# Designing a minibinder for protein N-terminal glutamine amidohydrolase

The target is a bacterial protein N-terminal glutamine amidohydrolase.

Target sequence: MNTTLLKKCRYWPFYCEENVWSLCQAACGQPVDARAVVVTGQDGPVAFLRQRALPAEECILTWDYHVFLLFREPHRSWKVFDPDTILPQPCSADVYALGSFPDLDPTASGYRPRFRCVEASLYVKTFCSDRRHMRDASGQYFQTPPPWPTVGHGHNLDRLIDMSDPFVGEILDDKEFRLQFGENTP

Starting binder sequence: MEERKRRYGARVKIVVYDPEGVERYVSPFNVEIYEEDVENAEDVLEKLREAVEERAERLLILIRSQ

This is the structural model for those sequences.
């Protein structure tokens, strides 16, 4: 993977699903196995560390959802590229998981991640958003929208976020994700 | 497919500071209040209050687990 191409992809804060759409387009032109990964909590919002929106490394951020790129070069380990992390990028999937998802007491297990992993080419073809989730009743945006056109026609982000909807991709809990994409030496 | 009619939307961010003033938890979220769920202004305010309370209760679970 030419990571210089990933670093040059367009970026807009709070529009991670669109950022990753651009990353997936770049990945499709490379000899890599790539996924768009949508992450939520197992019950509601997901807890994150080391997101650029945070003032400190120990501060916990809760997102309703987040999206990042997961990829593997031939004969290499799985790596993550998340434009919103402060971790070194790209980093191994294990480093990303350890640095991004706090170790939570069982009473807070609903904040542990679960993932929808969608092949990059399928995500590029399937994802669409008219940004309705970012507008209030008056049509004003909760967060300044990107200066470029919306992706596709219509809006299917709500299906990507709903982990009970089979829609596209593979649904994994946090243990399954680490087993499938982590190091093969525990 | 059909988008429900919204009456109000709110952008909310809950920030919890430690005694030294350092942000420890940040929870941004949006609240959508739909026309079919409310009859008057008091209903709108009640729905907003309920949404904020729910998120605060979830956040309390996280804080207590640390």
């Amino acid at each position: 993977m030419n990571t210089t191409l990933l670093k040059k992809c367009r970026y807009w804060p709070f529009y991670c699903e669109e950022n990753v759409w651009s990353l997936c387009q770049a990945a499709c032109g490379q000899p890599v196995d790539a996924r768009a990964v949508v992450v939520t909590g197992q019950d509601g919002p997901v807890a994150f560390l080391r997101q650029r929106a945070l003032p400190a490394e120990e501060c916990i951020l809760t997102w309703d959802y987040h999206v990042f790129l997961l990829f593997r070069e031939p004969h290499r380990s799985w790596k993550v590229f998340d434009p919103d992390t402060i971790l070194p990028q790209p980093c191994s999937a294990d480093v990303y998981a350890l640095g991004s998802f706090p170790d939570l007491d069982p009473t807070a297990s609903g904040y542990r991640p679960r993932f929808r992993c969608v092949e990059a080419s399928l995500y590029v073809k399937t994802f669409c958003s008219d940004r309705r989730h970012m507008r209030d009743a008056s049509g004003q945006y909760f967060q300044t929208p990107p200066p470029w056109p919306t992706v596709g026609h219509g809006h299917n982000l709500d299906r990507l976020i709903d982990m009970s909807d089979p829609f596209v991709g593979e649904i994994l809990d946090d243990k399954e994700f680490r087993l499938q994409f982590g190091e093969n030496t525990p | 497919m059909e988008e429900r009619k919204r009456r109000y939307g709110a952008r909310v961010k809950i920030v919890v500071y430690d005694p030294e003033g350092v942000e420890r938890y940040v929870s941004p979220f949006n609240v959508e209040i739909y026309e079919e769920d409310v009859e008057n202004a008091e209903d709108v305010l009640e729905k907003l209050r309920e949404a904020v309370e729910e998120r605060a209760e979830r956040l309390l679970i996280l804080i207590r687990s640390q």

All structures and binding effects here are model predictions, and experiments might show something different.

## The two strands and the helix

Round 1 makes the binder edits R24→W + S27→T + S65→L, and predicted affinity is lower. On the second strand, R24 forms a salt bridge with target E58. Tryptophan keeps the backbone hydrogen bond to target I60 but exchanges that charge pair for contact with target C59, possibly a poor trade. T27 still hydrogen bonds to target T62, while L65 in the helix finds no lasting partner. The starting sequence remains the best design so far.

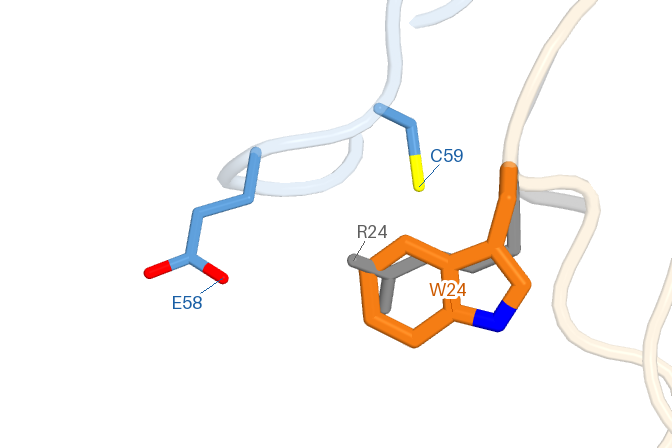
R24→W beside target E58 and C59, with the old side chain gray, the new one orange and target residues blue. In every panel, a dashed line is a polar contact in that particular model; the text follows the consensus of the predictions, so the two can differ.

Round 2 tries R11→W + N30→I, giving much lower predicted affinity. In the starting design, R11 on the first strand and N30 on the second both rest against target F142, and R11 also hydrogen bonds to its backbone. The variant cannot be placed reliably on the target, so its contacts cannot tell us which edit is responsible.

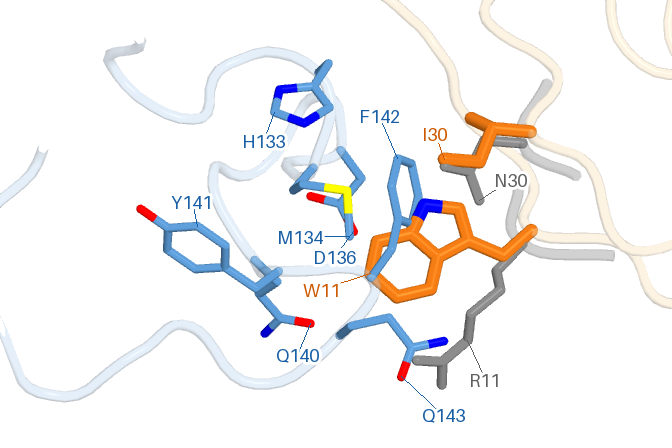
R11→W + N30→I, overlaid on the earlier design's pose, near target residues including H133, F142 and Q143.

With E23→A + P28→K + Q66→R in round 3, predicted affinity is lower. P28 on the second strand sits against target L61 and W63, whereas lysine only grazes target F14 and T62. A flexible, charged side chain probably suits this nonpolar patch less than a compact ring does. Binder A23 also gives up most of the contact with target P55, while R66 stays against target I60.

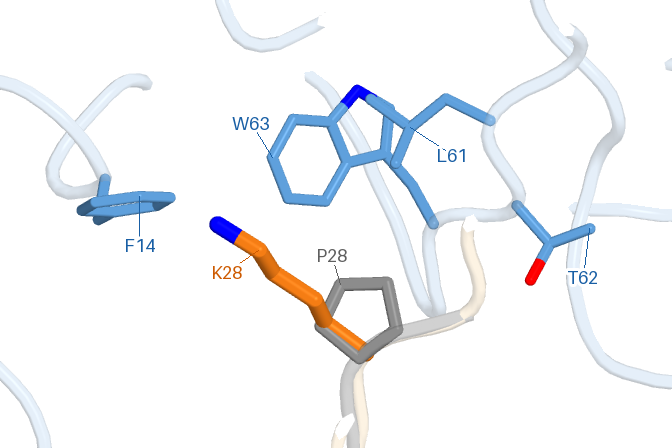
P28→K among target F14, L61, T62 and W63.

Round 4 combines E23→R + Y25→L + R58→E. Predicted affinity is far lower. Before the edits, binder E23 and Y25 lie against target P55 and I60, and helix residue R58 hydrogen bonds to the backbone of target D43. Glutamate cannot donate that bond and might be repelled by the aspartate, but the variant has no dependable modelled position against which to check this idea.

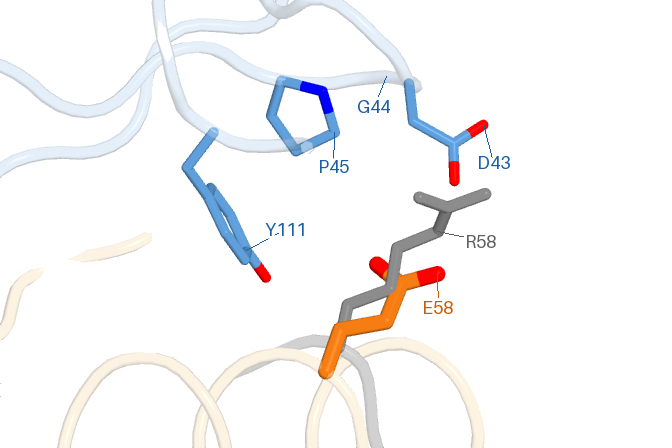
R58→E with target D43, G44, P45 and Y111.

In round 5, E3→S + E32→D + L62→V lowers predicted affinity. E3, in the binder's N-terminal loop, leans on target R132, and E32 brushes target H133. Neither shorter replacement holds a contact. In the helix, V62 still meets target Y111, while the unedited E23 leaves target P55. Reduced reach is a plausible cause, though no single edit is isolated.

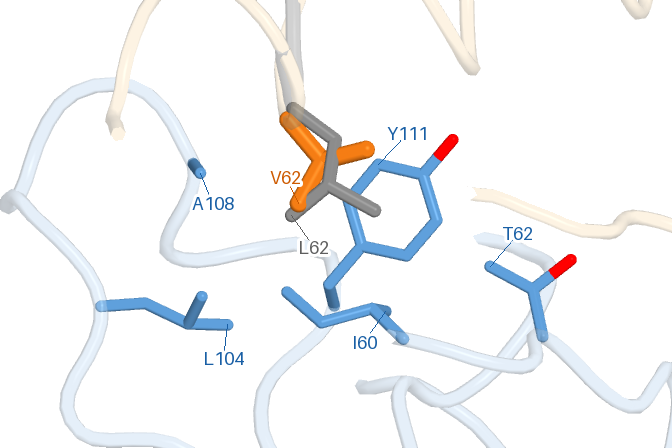
L62→V with target I60, T62, L104, A108 and Y111.

Round 6 pairs E3→S + S27→N, and predicted affinity again comes out lower. Binder N27 preserves the hydrogen bond to target T62, but S3 hardly reaches target R132. A hydrogen bond to the backbone of target R135 passes from binder R6 to R7. The shared edit in rounds 5 and 6 suggests that E3 is useful, without proving it. The starting sequence is still the best design so far.

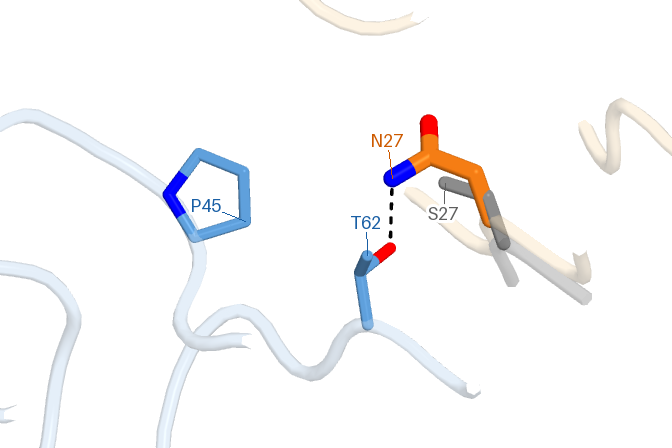
S27→N next to target P45 and T62.

## The N-terminal loop and the strands

Round 7 introduces R6→K + R11→W + K47→A, and predicted affinity is higher. Loop residue R6 hydrogen bonds to the backbone of target R135 and D136. Lysine bonds to that of R132 and R135 instead, still touching target A137. Binder E3 gains a salt bridge to target R135, although it also comes near the like charge of target D130.

W11 loses arginine's hydrogen bond but stays against target F142, a reasonable partner for an aromatic ring. Helix position 47 has no stable contact before or after, and binder I61 slips off target A108. The gain belongs to the edits as a set, and all three are carried forward. Since W11 is tolerated here, the result of round 2 may reflect N30→I or its combination with tryptophan.

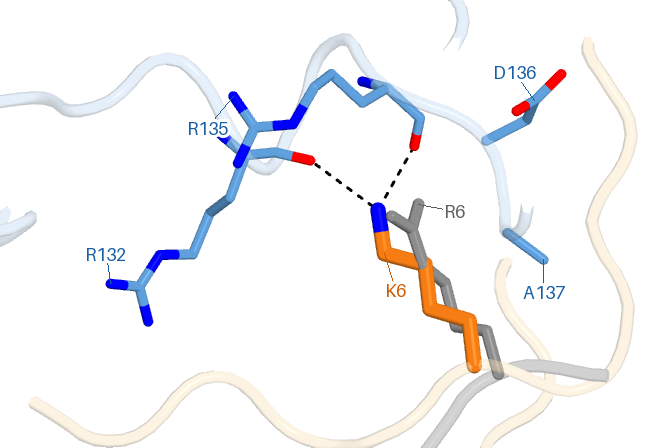
R6→K alongside target R132, R135, D136 and A137.

Round 8 adds G9→A + E23→V + N30→T. Predicted affinity is higher than for the best design so far. On the first strand, alanine reaches target D136 where glycine had no steady partner. V23 and T30 retain the contacts with target P55 and F142. The added contact may help, and so may a firmer backbone, since alanine is less flexible than glycine and the β-branched valine and threonine favor strands. These edits are kept too.

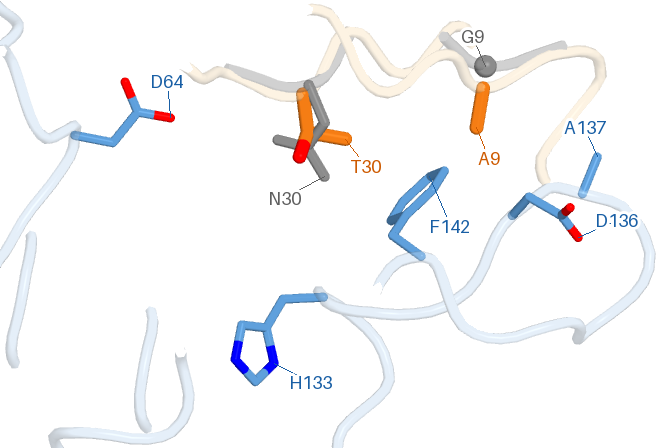
N30→T and G9→A with target D64, H133, D136, A137 and F142.

In round 9, M1→K + E32→D + Q66→E leaves predicted affinity essentially unchanged. K1 hydrogen bonds to target R132 through its own backbone, which needs no particular side chain. D32 loses faint contacts with target R132, H133 and R135, position 66 still skims target I60, and binder I61 returns to target A108. These small changes may cancel or simply matter little. The round 8 design is retained.

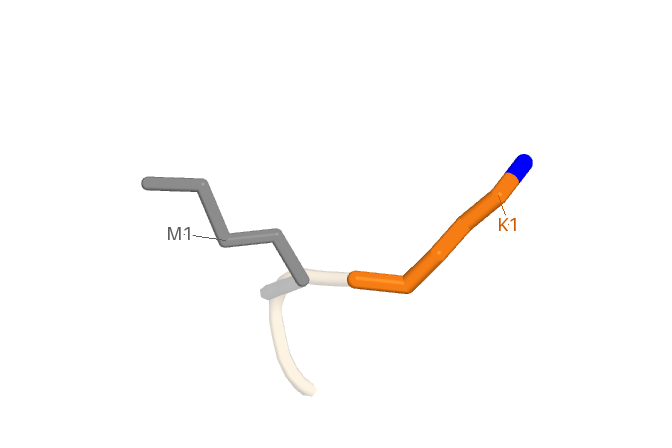
M1→K, with no target residue near enough to be drawn.

Round 10 tests E3→R + R7→Y + V26→D, and predicted affinity is much lower. V26 lies against target L54 and L61 while its backbone pairs with target I60 and T62. Aspartate keeps the pairing but loses L54 and puts a charge beside L61, probably at a cost in desolvation. R3 loses the salt bridge to target R135, and binder K6 lets go of target R132, R135 and A137. New contacts, including those of Y7 with target R135, D136 and A137, apparently do not compensate.

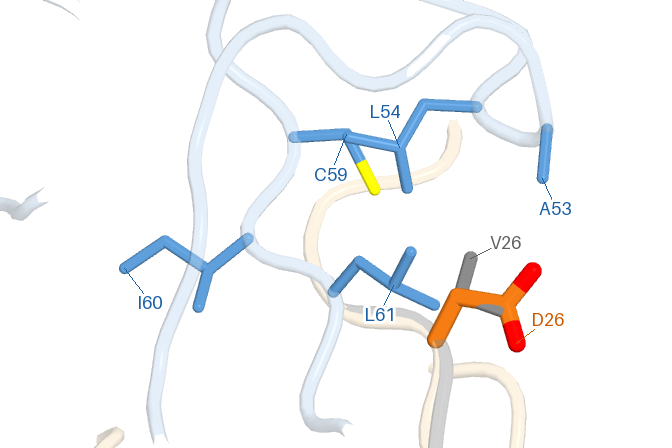
V26→D among target A53, L54, C59, I60 and L61.

## The first strand, the loop and the helix

Round 11 makes Y8→L + E53→R, which yields higher predicted affinity. On the first strand, L8 only grazes target A137, as tyrosine did, and helix position 53 has no persistent contact in either form. The edited residues' contacts therefore do not explain the gain. The effect may be indirect, since binder W11 now touches target F14 as well as F142. Both edits join the best design so far.

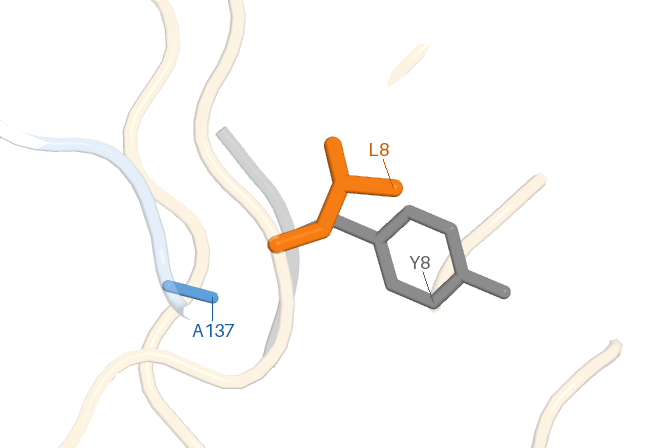
Y8→L near target A137.

With W11→I + F29→N + S65→D in round 12, predicted affinity is far lower. W11 spans target F14 and F142, whereas F29 makes only slight contact with target D64, and S65 with target D105, T107 and A108. No trustworthy complex emerges for the variant. Isoleucine may be too short to span the two rings, but N29 could also disturb the binder's fold, or D65 could repel target D105.

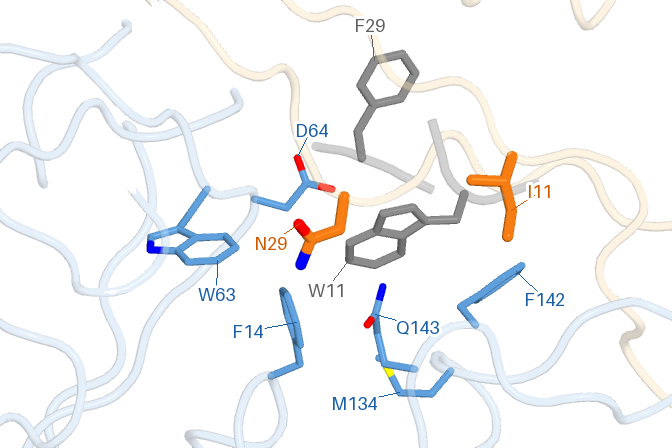
W11→I and F29→N, overlaid on the earlier design's pose, with target residues including F14, W63, D64 and F142.

Round 13 tries E3→W + A9→L, and the result is a much lower predicted affinity. Tryptophan cannot reproduce the salt bridge from E3 to target R135, and leucine may be too bulky where A9 meets target D136. Both explanations rest on the earlier structure, because the placement of this variant is uncertain.

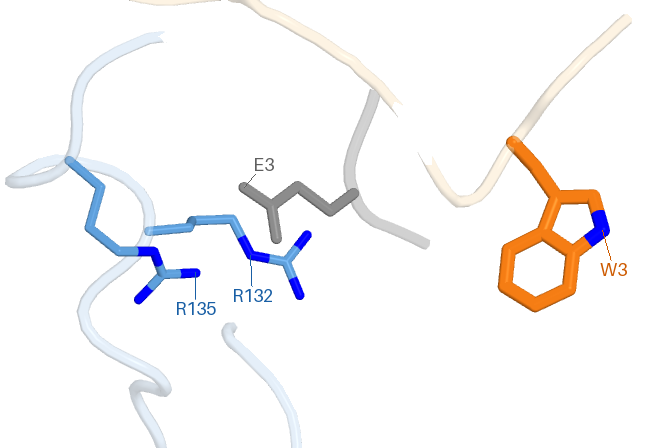
E3→W, overlaid on the earlier design's pose, beside target R132 and R135.

Round 14 combines E3→R + V23→K + L62→A. Predicted affinity is lower. R3 again loses touch with target R132 and R135, as might be expected of a positive charge near two arginines, and binder M1 loses a backbone hydrogen bond to R132. K23 leaves target P55 and only brushes target L54 and C59. A62 still meets target Y111, and binder R55 gains contact with target P45.

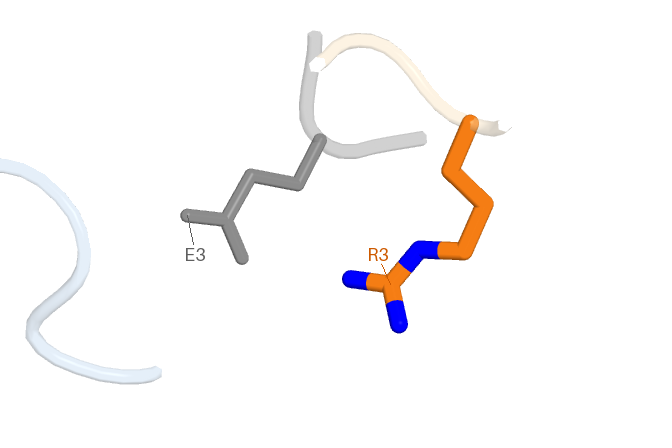
E3→R, with the old binder overlaid on the new pose and no target residue near enough to be drawn.

In round 15, R7→H + A10→G + L62→A makes predicted affinity much lower. Binder positions 7 and 10 remain in glancing contact with target A137 and F142, and A62 still touches target Y111, so the contacts do not account for the drop. Glycine may loosen the first strand, and alanine offers less nonpolar surface than leucine.

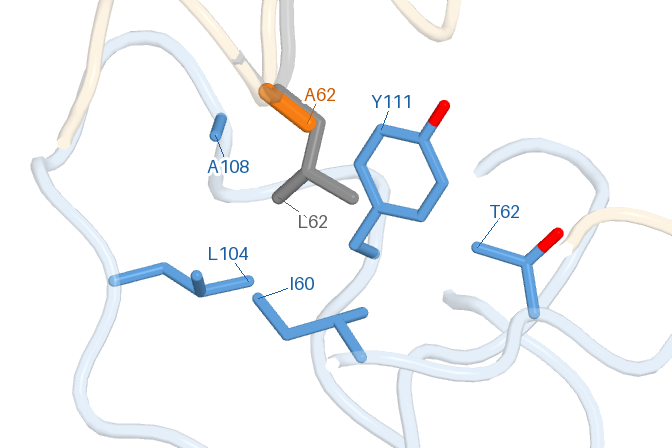
L62→A with target I60, T62, L104, A108 and Y111.

## The whole interface

The best design overall comes from round 11 and carries R6→K + Y8→L + G9→A + R11→W + E23→V + N30→T + K47→A + E53→R. Its predicted affinity is much higher than that of the starting design, and its interface is modelled with confidence.

Final binder sequence: MEERKKRLAAWVKIVVYDPEGVVRYVSPFTVEIYEEDVENAEDVLEALREAVRERAERLLILIRSQ

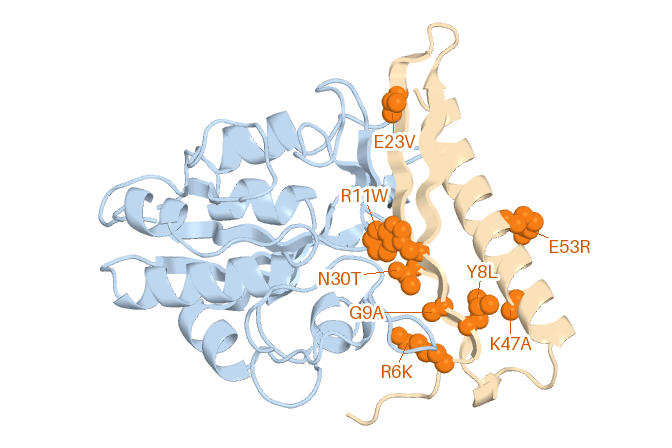
The final complex, with the target pale blue, the binder pale orange and side chains that differ from the start as orange spheres.

The predictions favor a binder whose second strand pairs, through the backbone at positions 24 and 26, with target I60 and T62. Compact nonpolar side chains accompany this pairing: V23 on target P55, V26 on target L54 and L61, and P28 on target L61 and W63. Small polar residues complete the strand, with S27 bonding to target T62 and T30 touching target F142.

Near the binder's N-terminus, they favor an acidic E3 for target R135, a hydrogen bond donor such as K6 for the backbone of that target loop, a small A9 beside target D136, and a broad aromatic W11 against target F14 and F142. In the helix, the basic R55 and R58 pair with target D64 and D43, while the nonpolar I61 and L62 cover target A108 and Y111.

Because every round changes several residues, preferences at single positions remain inferences. With that limit, the predictions argue against charges at binder positions 26 and 28, a basic residue at 23, an acidic one at 58, bulk at 9, replacing E3, and shortening W11 or L62.